Designing a minibinder against a Klebsiella DUF4145 protein

A tryptophan sits at one edge of this site on a DUF4145 domain-containing protein from Klebsiella. Beside it lies a mostly helical surface that mixes hydrophobic side chains with arginines and an aspartate. Every structure and outcome here is a computational prediction, and none comes from an assay.

Target sequence: MDENIFSGPTFSQKVREIIDMLWPESDRGCVLVASSMIEEGLLELISSFLLPPTNSKDELFHGPAAPLSSLESRIAMAYRLGLITKSVAKSLGVFRKLRNEFAHRIETVNFDSPSALNRLNEIYRLFPELSDYLDDIGKRTDNHPLPIRLKFIMFFSSNIAAIKAVKTQVVPITPLEETKI

Starting binder sequence: KKFPFEDRDARTAQALIAFLYDLAKAEFDSLDVDDEEDRKLAIEIAIDVSREARKIVDGYKKNIEDGEEKELLEEAFDYVVERVRDLKEEFRSR

The predicted pose of the binder on its target:
Amino acid sequence: MDENIFSGPTFSQKVREIIDMLWPESDRGCVLVASSMIEEGLLELISSFLLPPTNSKDELFHGPAAPLSSLESRIAMAYRLGLITKSVAKSLGVFRKLRNEFAHRIETVNFDSPSALNRLNEIYRLFPELSDYLDDIGKRTDNHPLPIRLKFIMFFSSNIAAIKAVKTQVVPITPLEETKI
Amino acid sequence: KKFPFEDRDARTAQALIAFLYDLAKAEFDSLDVDDEEDRKLAIEIAIDVSREARKIVDGYKKNIEDGEEKELLEEAFDYVVERVRDLKEEFRSR
């Protein structure tokens, strides 16, 4: 993750937009919406590096045989292309497990469950500077400990915005020149 | 829109609004006062942050019946608007 996640008007605009989409949701809704945004962000990031699709559907991402249709496959490809760091890839892998738990349970799920807390803390430990900063906001506003849902929203709005911001810095792959025979 | 936060909505709103302020400060710190486009952007940032803070406060108030808690939410809004105005004035004086 870029250490300057709080810089630049485009980044801050994206953070505010993502907060708008997350904060009215239930705990389950927050996780599922964040997952959709991460999946889209990774698609856009990978696409910014690759040659344009030959058709409007982009069969790498869409369709029954699409190799990059899943969150898991997009994380792996983005990392192997050097578009996300090892820490980001690891955190998104843990997030995928959290998302799967929240997507598949019929009963109401929330962040207070021991499983959800363990996954979130594993993610936050990969980004101790951001995690400590968010906890400090809690202390400054008499929210210590910072409510779990609020920390989730602040953390993931920042990380999703950062993933989307990396796209603007990607140098696309250079296509091979066509050779006349 | 309905907010799912618990009975401590005023304090959680204050934390989110403090986060918005810190983002605004980072935005202003990234701007160059000598760049005319950045001077225009400073005004837009102040408006955008204040608008978002109002949206958050109004959203939390929809689900709160306690008058004291509503007043705390309005205080959080007033605080961030004042602090963002101060950032803008500090930027313009660079």

The 94-residue binder meets the target mainly through two helices. Each trial makes one substitution in the reference, the best design so far, and is compared with it.

1. Problem: What does L16→E do in the binder's first helix? Solution: It is predicted to be damaging. The leucine lies against target I19, L150 and M154, whereas the glutamate only grazes I19. A charge is probably a poor match for this hydrophobic patch. The salt bridge from binder K55 to target D20 also disappears.

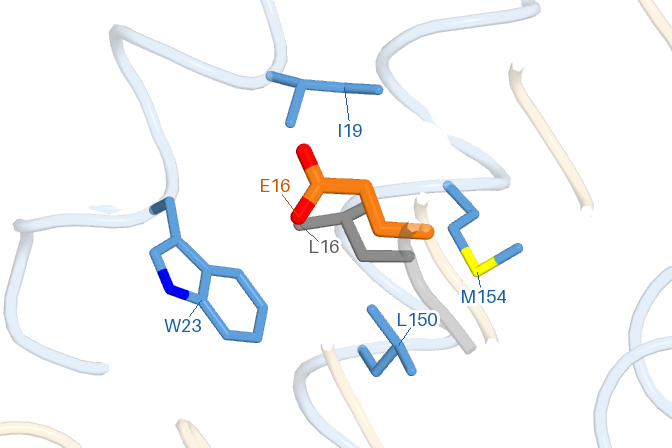
L16→E near target I19, W23, L150 and M154, with the old side chain in gray, the new one in orange and target residues in blue. The close-ups each come from a single predicted structure, whose polar contacts are dashed; the description keeps to bonds found in a majority of the models.

2. Problem: How does E27→I fare, farther along that helix? Solution: Predicted binding is much weaker. The glutamate hydrogen-bonds to target S12 and forms a salt bridge with target R16, and isoleucine can do neither. The variant has no reliable pose, so its own contacts cannot be described.

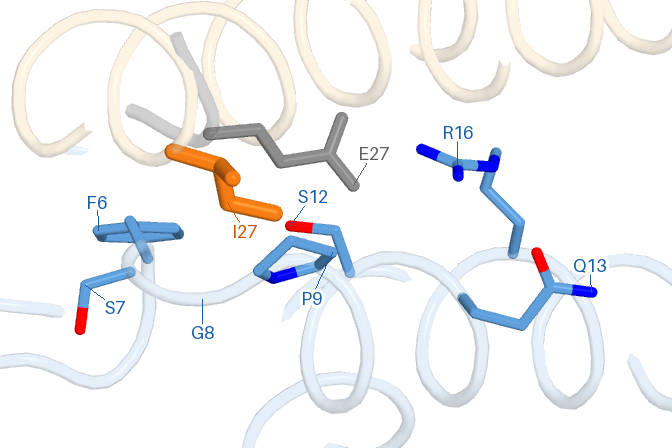
E27→I, overlaid on the earlier design's pose, near target P9, S12 and R16.

3. Problem: What about reversing the charge with E27→R? Solution: By the model, this design is far less likely to bind. Again no dependable pose emerges. An arginine here would face target R16, plausibly turning an attraction into a repulsion.

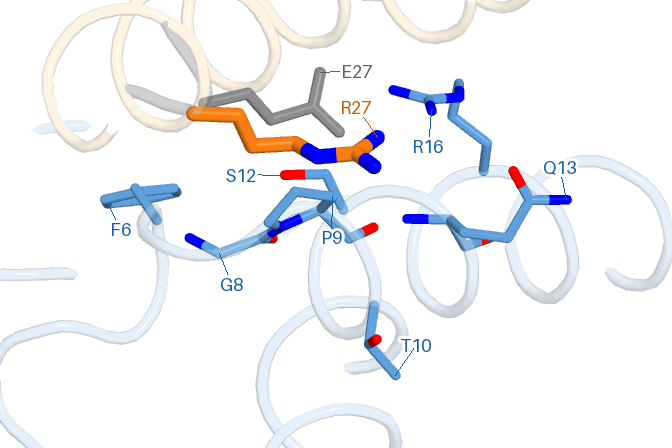
E27→R, overlaid on the earlier design's pose, near target S12, Q13 and R16.

4. Problem: What follows from T12→D, early in the first helix? Solution: Predicted binding is greatly improved, and this design becomes the reference. The threonine rests on target L150. Aspartate keeps that contact and adds a hydrogen bond to target N143, which may help secure the target's loop against the binder. Nearby, binder R11 and Q14 gain contacts with target N143 and T141, respectively.

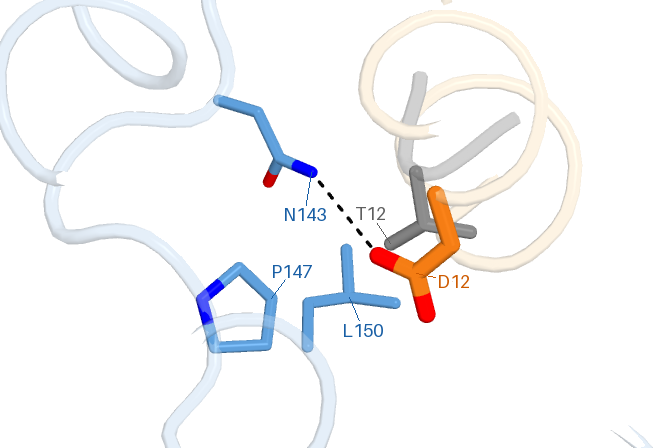
T12→D with target N143, P147 and L150.

5. Problem: How does K55→M affect the design, in the second helix? Solution: It is predicted to destabilize the complex severely. Lysine forms a salt bridge with target D20, while the uncharged methionine just brushes target W23. New contacts between the binder's N-terminal loop and target W23 and P24 apparently cannot make up for the lost charge pair.

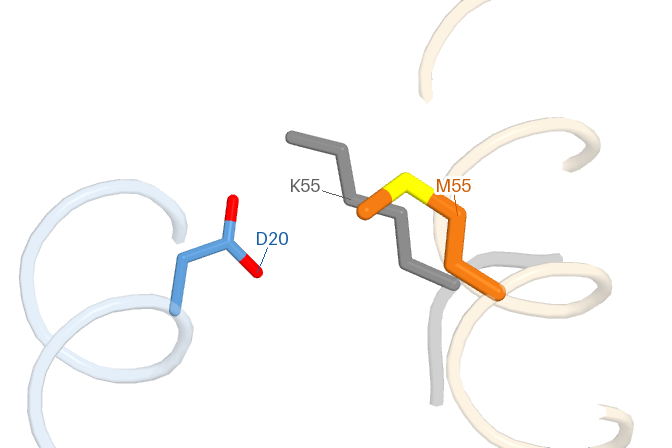
K55→M with target D20.

6. Problem: What happens with A15→E in the first helix? Solution: Predicted binding is sharply reduced. The alanine sits lightly among target I137, T141, N143, L146, L150 and M154. Glutamate reaches farther, hydrogen-bonding to T141 and pressing on L146 and L150, but binder R11 loses its backbone hydrogen bond to target N143. The likely cost is placing a carboxylate in largely hydrophobic surroundings.

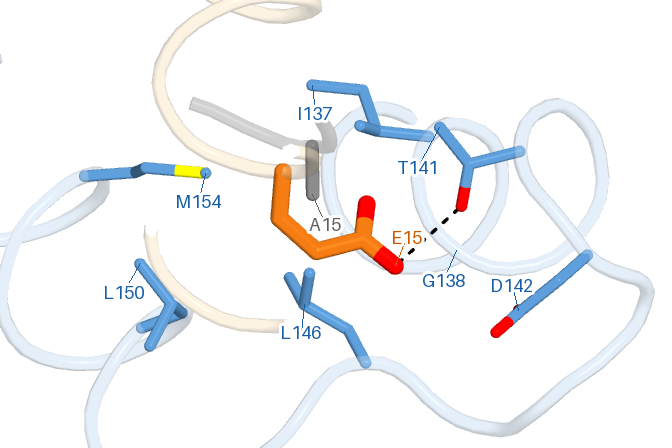
A15→E among target I137, T141, L146, L150 and M154.

7. Problem: What is the effect of swapping acid for amide with E27→Q? Solution: The substitution is predicted to be very damaging. Glutamine still touches target P9 and S12, and it hydrogen-bonds to target R16 and the backbone of P9. The salt bridge with R16 is gone, however. Since the two side chains are nearly the same shape, the negative charge seems to be what matters.

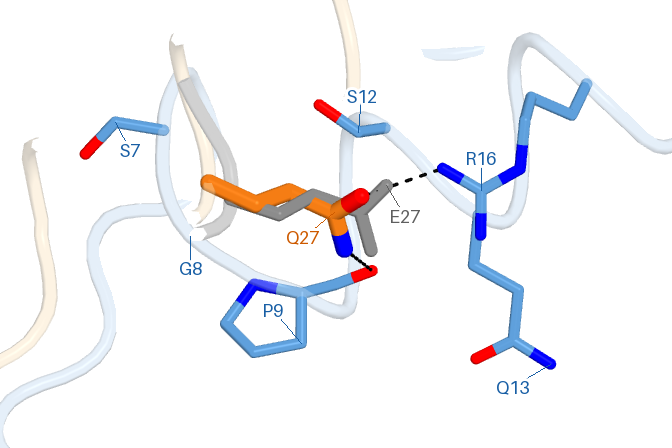
E27→Q with target P9, S12 and R16.

8. Problem: How does A15→M compare with the reference? Solution: Predicted binding is essentially unchanged, so alanine stays. Methionine turns the alanine's glancing contacts into packing against target G138, T141, H144, L146, P147 and L150, while binder R11 loses its hold on target N143. Gains and losses may cancel. That R11 hydrogen bond also vanishes in trial 6, which suggests that glutamate's problem is its charge more than its size or that lost bond.

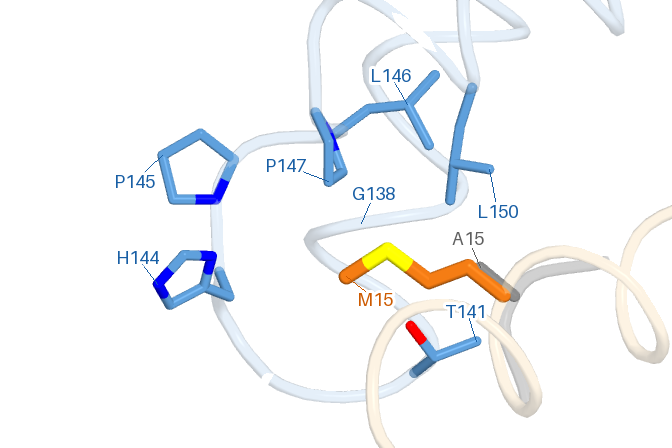
A15→M among target G138, T141, H144, L146, P147 and L150.

9. Problem: What does E52→L bring to the second helix? Solution: It is predicted to be advantageous, and the new reference carries T12→D/E52→L. The glutamate sits close to target D20, one negative charge beside another. Leucine packs against both D20 and target R16. The benefit probably comes from removing the repulsion while keeping a side chain that covers the surface.

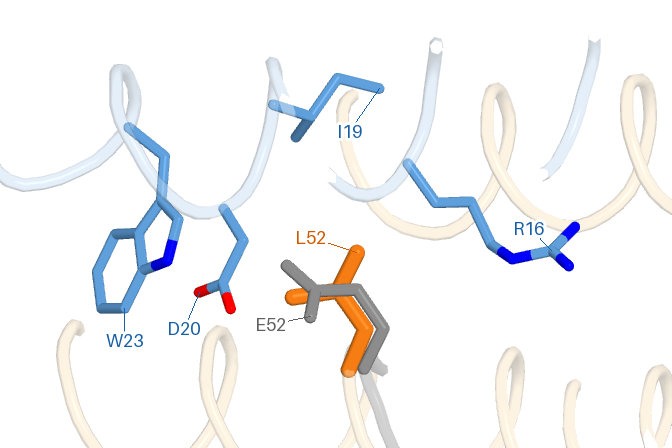
E52→L with target R16, I19, D20 and W23.

10. Problem: What comes of K2→L in the binder's N-terminal loop? Solution: It is predicted to be tolerated, with no clear gain, and is not carried forward. The lysine has no consistent partner on the target, whereas leucine lies against target T141 and D142. A hydrophobic contact with polar residues, made from a possibly mobile chain end, may be worth little.

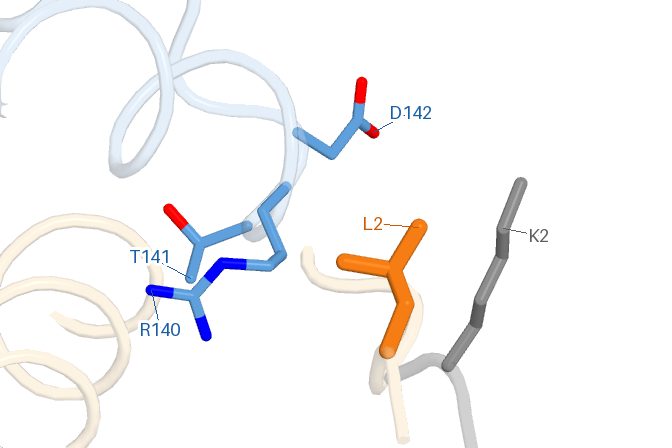
K2→L with target R140, T141 and D142.

11. Problem: How does the isomer swap L16→I turn out? Solution: Predicted binding stays about the same, and leucine remains. Both side chains rest on target L150. Together with trial 1, this suggests that the position needs hydrophobic character but allows some freedom in branching.

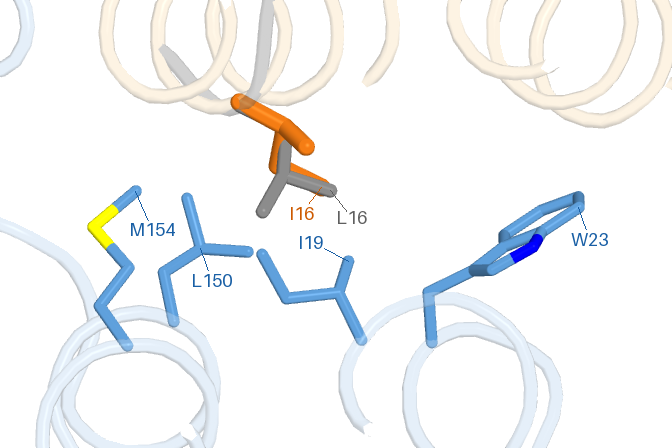
L16→I near target I19, W23, L150 and M154.

12. Problem: What does E27→M do to the current reference? Solution: The model makes this variant much less likely to bind. Methionine keeps the contacts with target P9 and S12 and lies along target R16, but cannot pair with its charge. Binder D48 picks up a salt bridge to R16, apparently without compensating. As with the other replacements here, losing the carboxylate is the likeliest explanation.

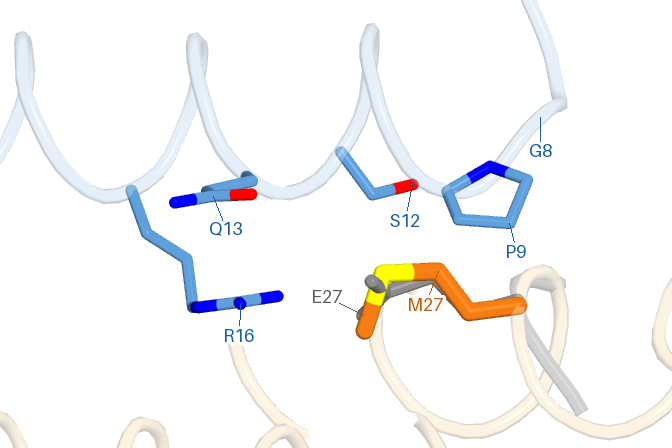
E27→M with target P9, S12 and R16.

13. Problem: How does an aromatic ring fare, with K55→F? Solution: Predicted binding falls steeply. The lysine both touches target D20 and pairs with its charge. Phenylalanine leaves D20 and settles against target W23 and P24. Those nonpolar contacts look reasonable, yet they seem to be worth much less than the salt bridge.

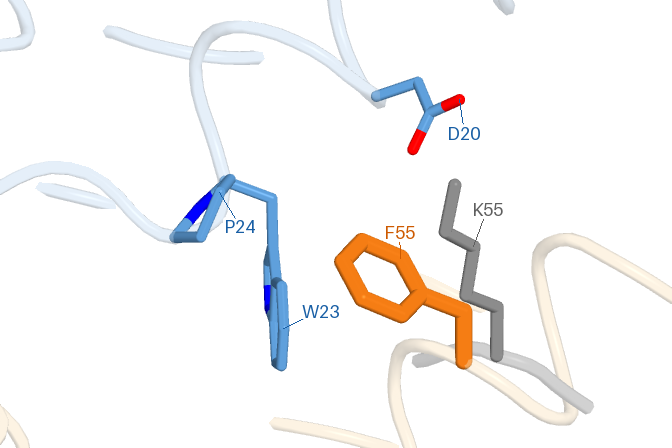
K55→F with target D20, W23 and P24.

14. Problem: What is the result of D48→G in the second helix? Solution: Predicted binding is weaker. Aspartate and glycine each have only marginal contact with target R16, so the contacts do not explain the result. Glycine may loosen the helix, or the aspartate may offer a longer-range attraction to the arginine.

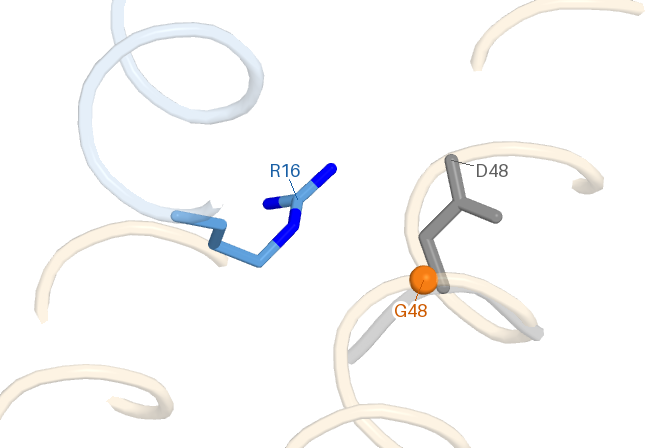
D48→G with target R16.

15. Problem: What does one added methyl group do in G59→A, later in that helix? Solution: It is predicted to destabilize the complex substantially. Glycine scarcely meets target W23, while alanine packs against it, and no other contact changes. The contacts alone do not account for so large an effect. One possibility is that the tryptophan needs the room glycine leaves.

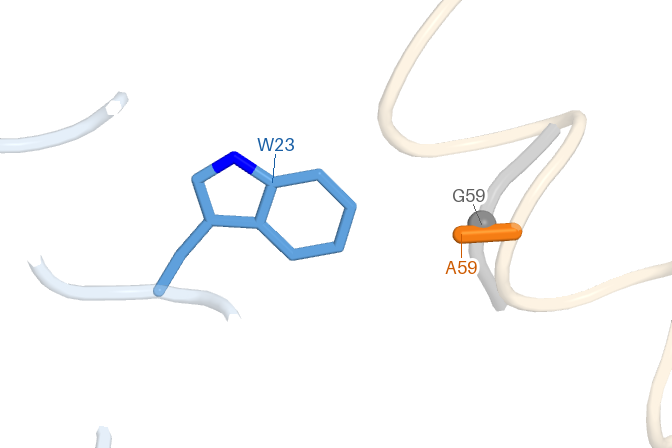
G59→A with target W23.

16. Problem: How does D12→I play out in the first helix? Solution: Predicted binding is reduced. Isoleucine keeps the contact with target L150 but gives up the hydrogen bond to target N143, and binder Q14 loses touch with target T141. Threonine, isoleucine and aspartate all reach L150, so the bond to N143 probably sets aspartate apart.

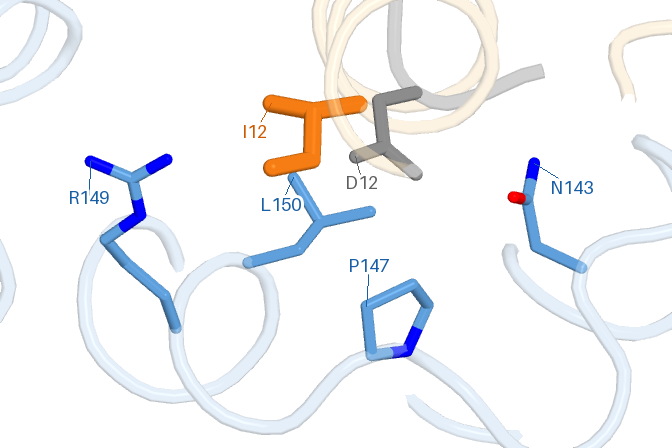
D12→I with target N143, P147, R149 and L150.

17. Problem: What happens with K55→L? Solution: It is predicted to be damaging. Leucine only skims target D20 and W23, and the salt bridge to D20 is lost, although binder D48 gains one with target R16. All three uncharged replacements at this position give weaker predicted binding, which points to the lysine's positive charge.

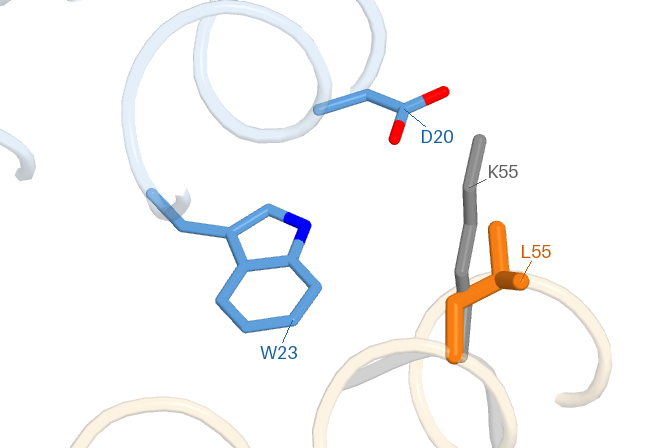
K55→L with target D20 and W23.

The best design overall carries T12→D/E52→L. Its modelled interface is confident, and its predicted binding is much stronger than that of the starting design.

Final binder sequence: KKFPFEDRDARDAQALIAFLYDLAKAEFDSLDVDDEEDRKLAIEIAIDVSRLARKIVDGYKKNIEDGEEKELLEEAFDYVVERVRDLKEEFRSR

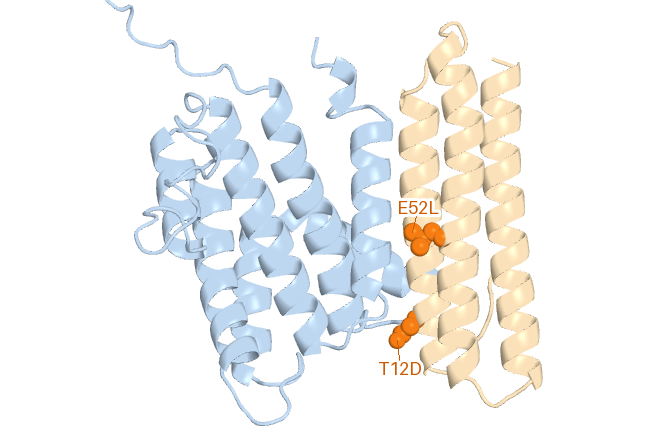
The final complex, with the target in pale blue, the binder in pale orange and the side chains changed by T12→D/E52→L as orange spheres.

What does this target want from a binder? The predictions favor specific polar partners around a hydrophobic center. Binder E27 should stay negative opposite target R16, and binder K55 positive opposite target D20. Aspartate is preferred at binder position 12, where it hydrogen-bonds to target N143. At binder position 52, leucine is favored over an acid next to target D20.

In the center, binder position 16 accepts leucine or isoleucine against target L150, and position 15 accepts alanine or methionine. Binder F19 packs among target V15, I19, Y133, L134, I137 and M154, and binder D22 pairs with target Y133 and R140, though no trial tests either position.

The predictions argue against glutamate at binder positions 15 and 16, against glycine at 48, and against even an alanine at 59, beside target W23. They also argue against trading either the E27 or the K55 salt bridge for hydrophobic contact.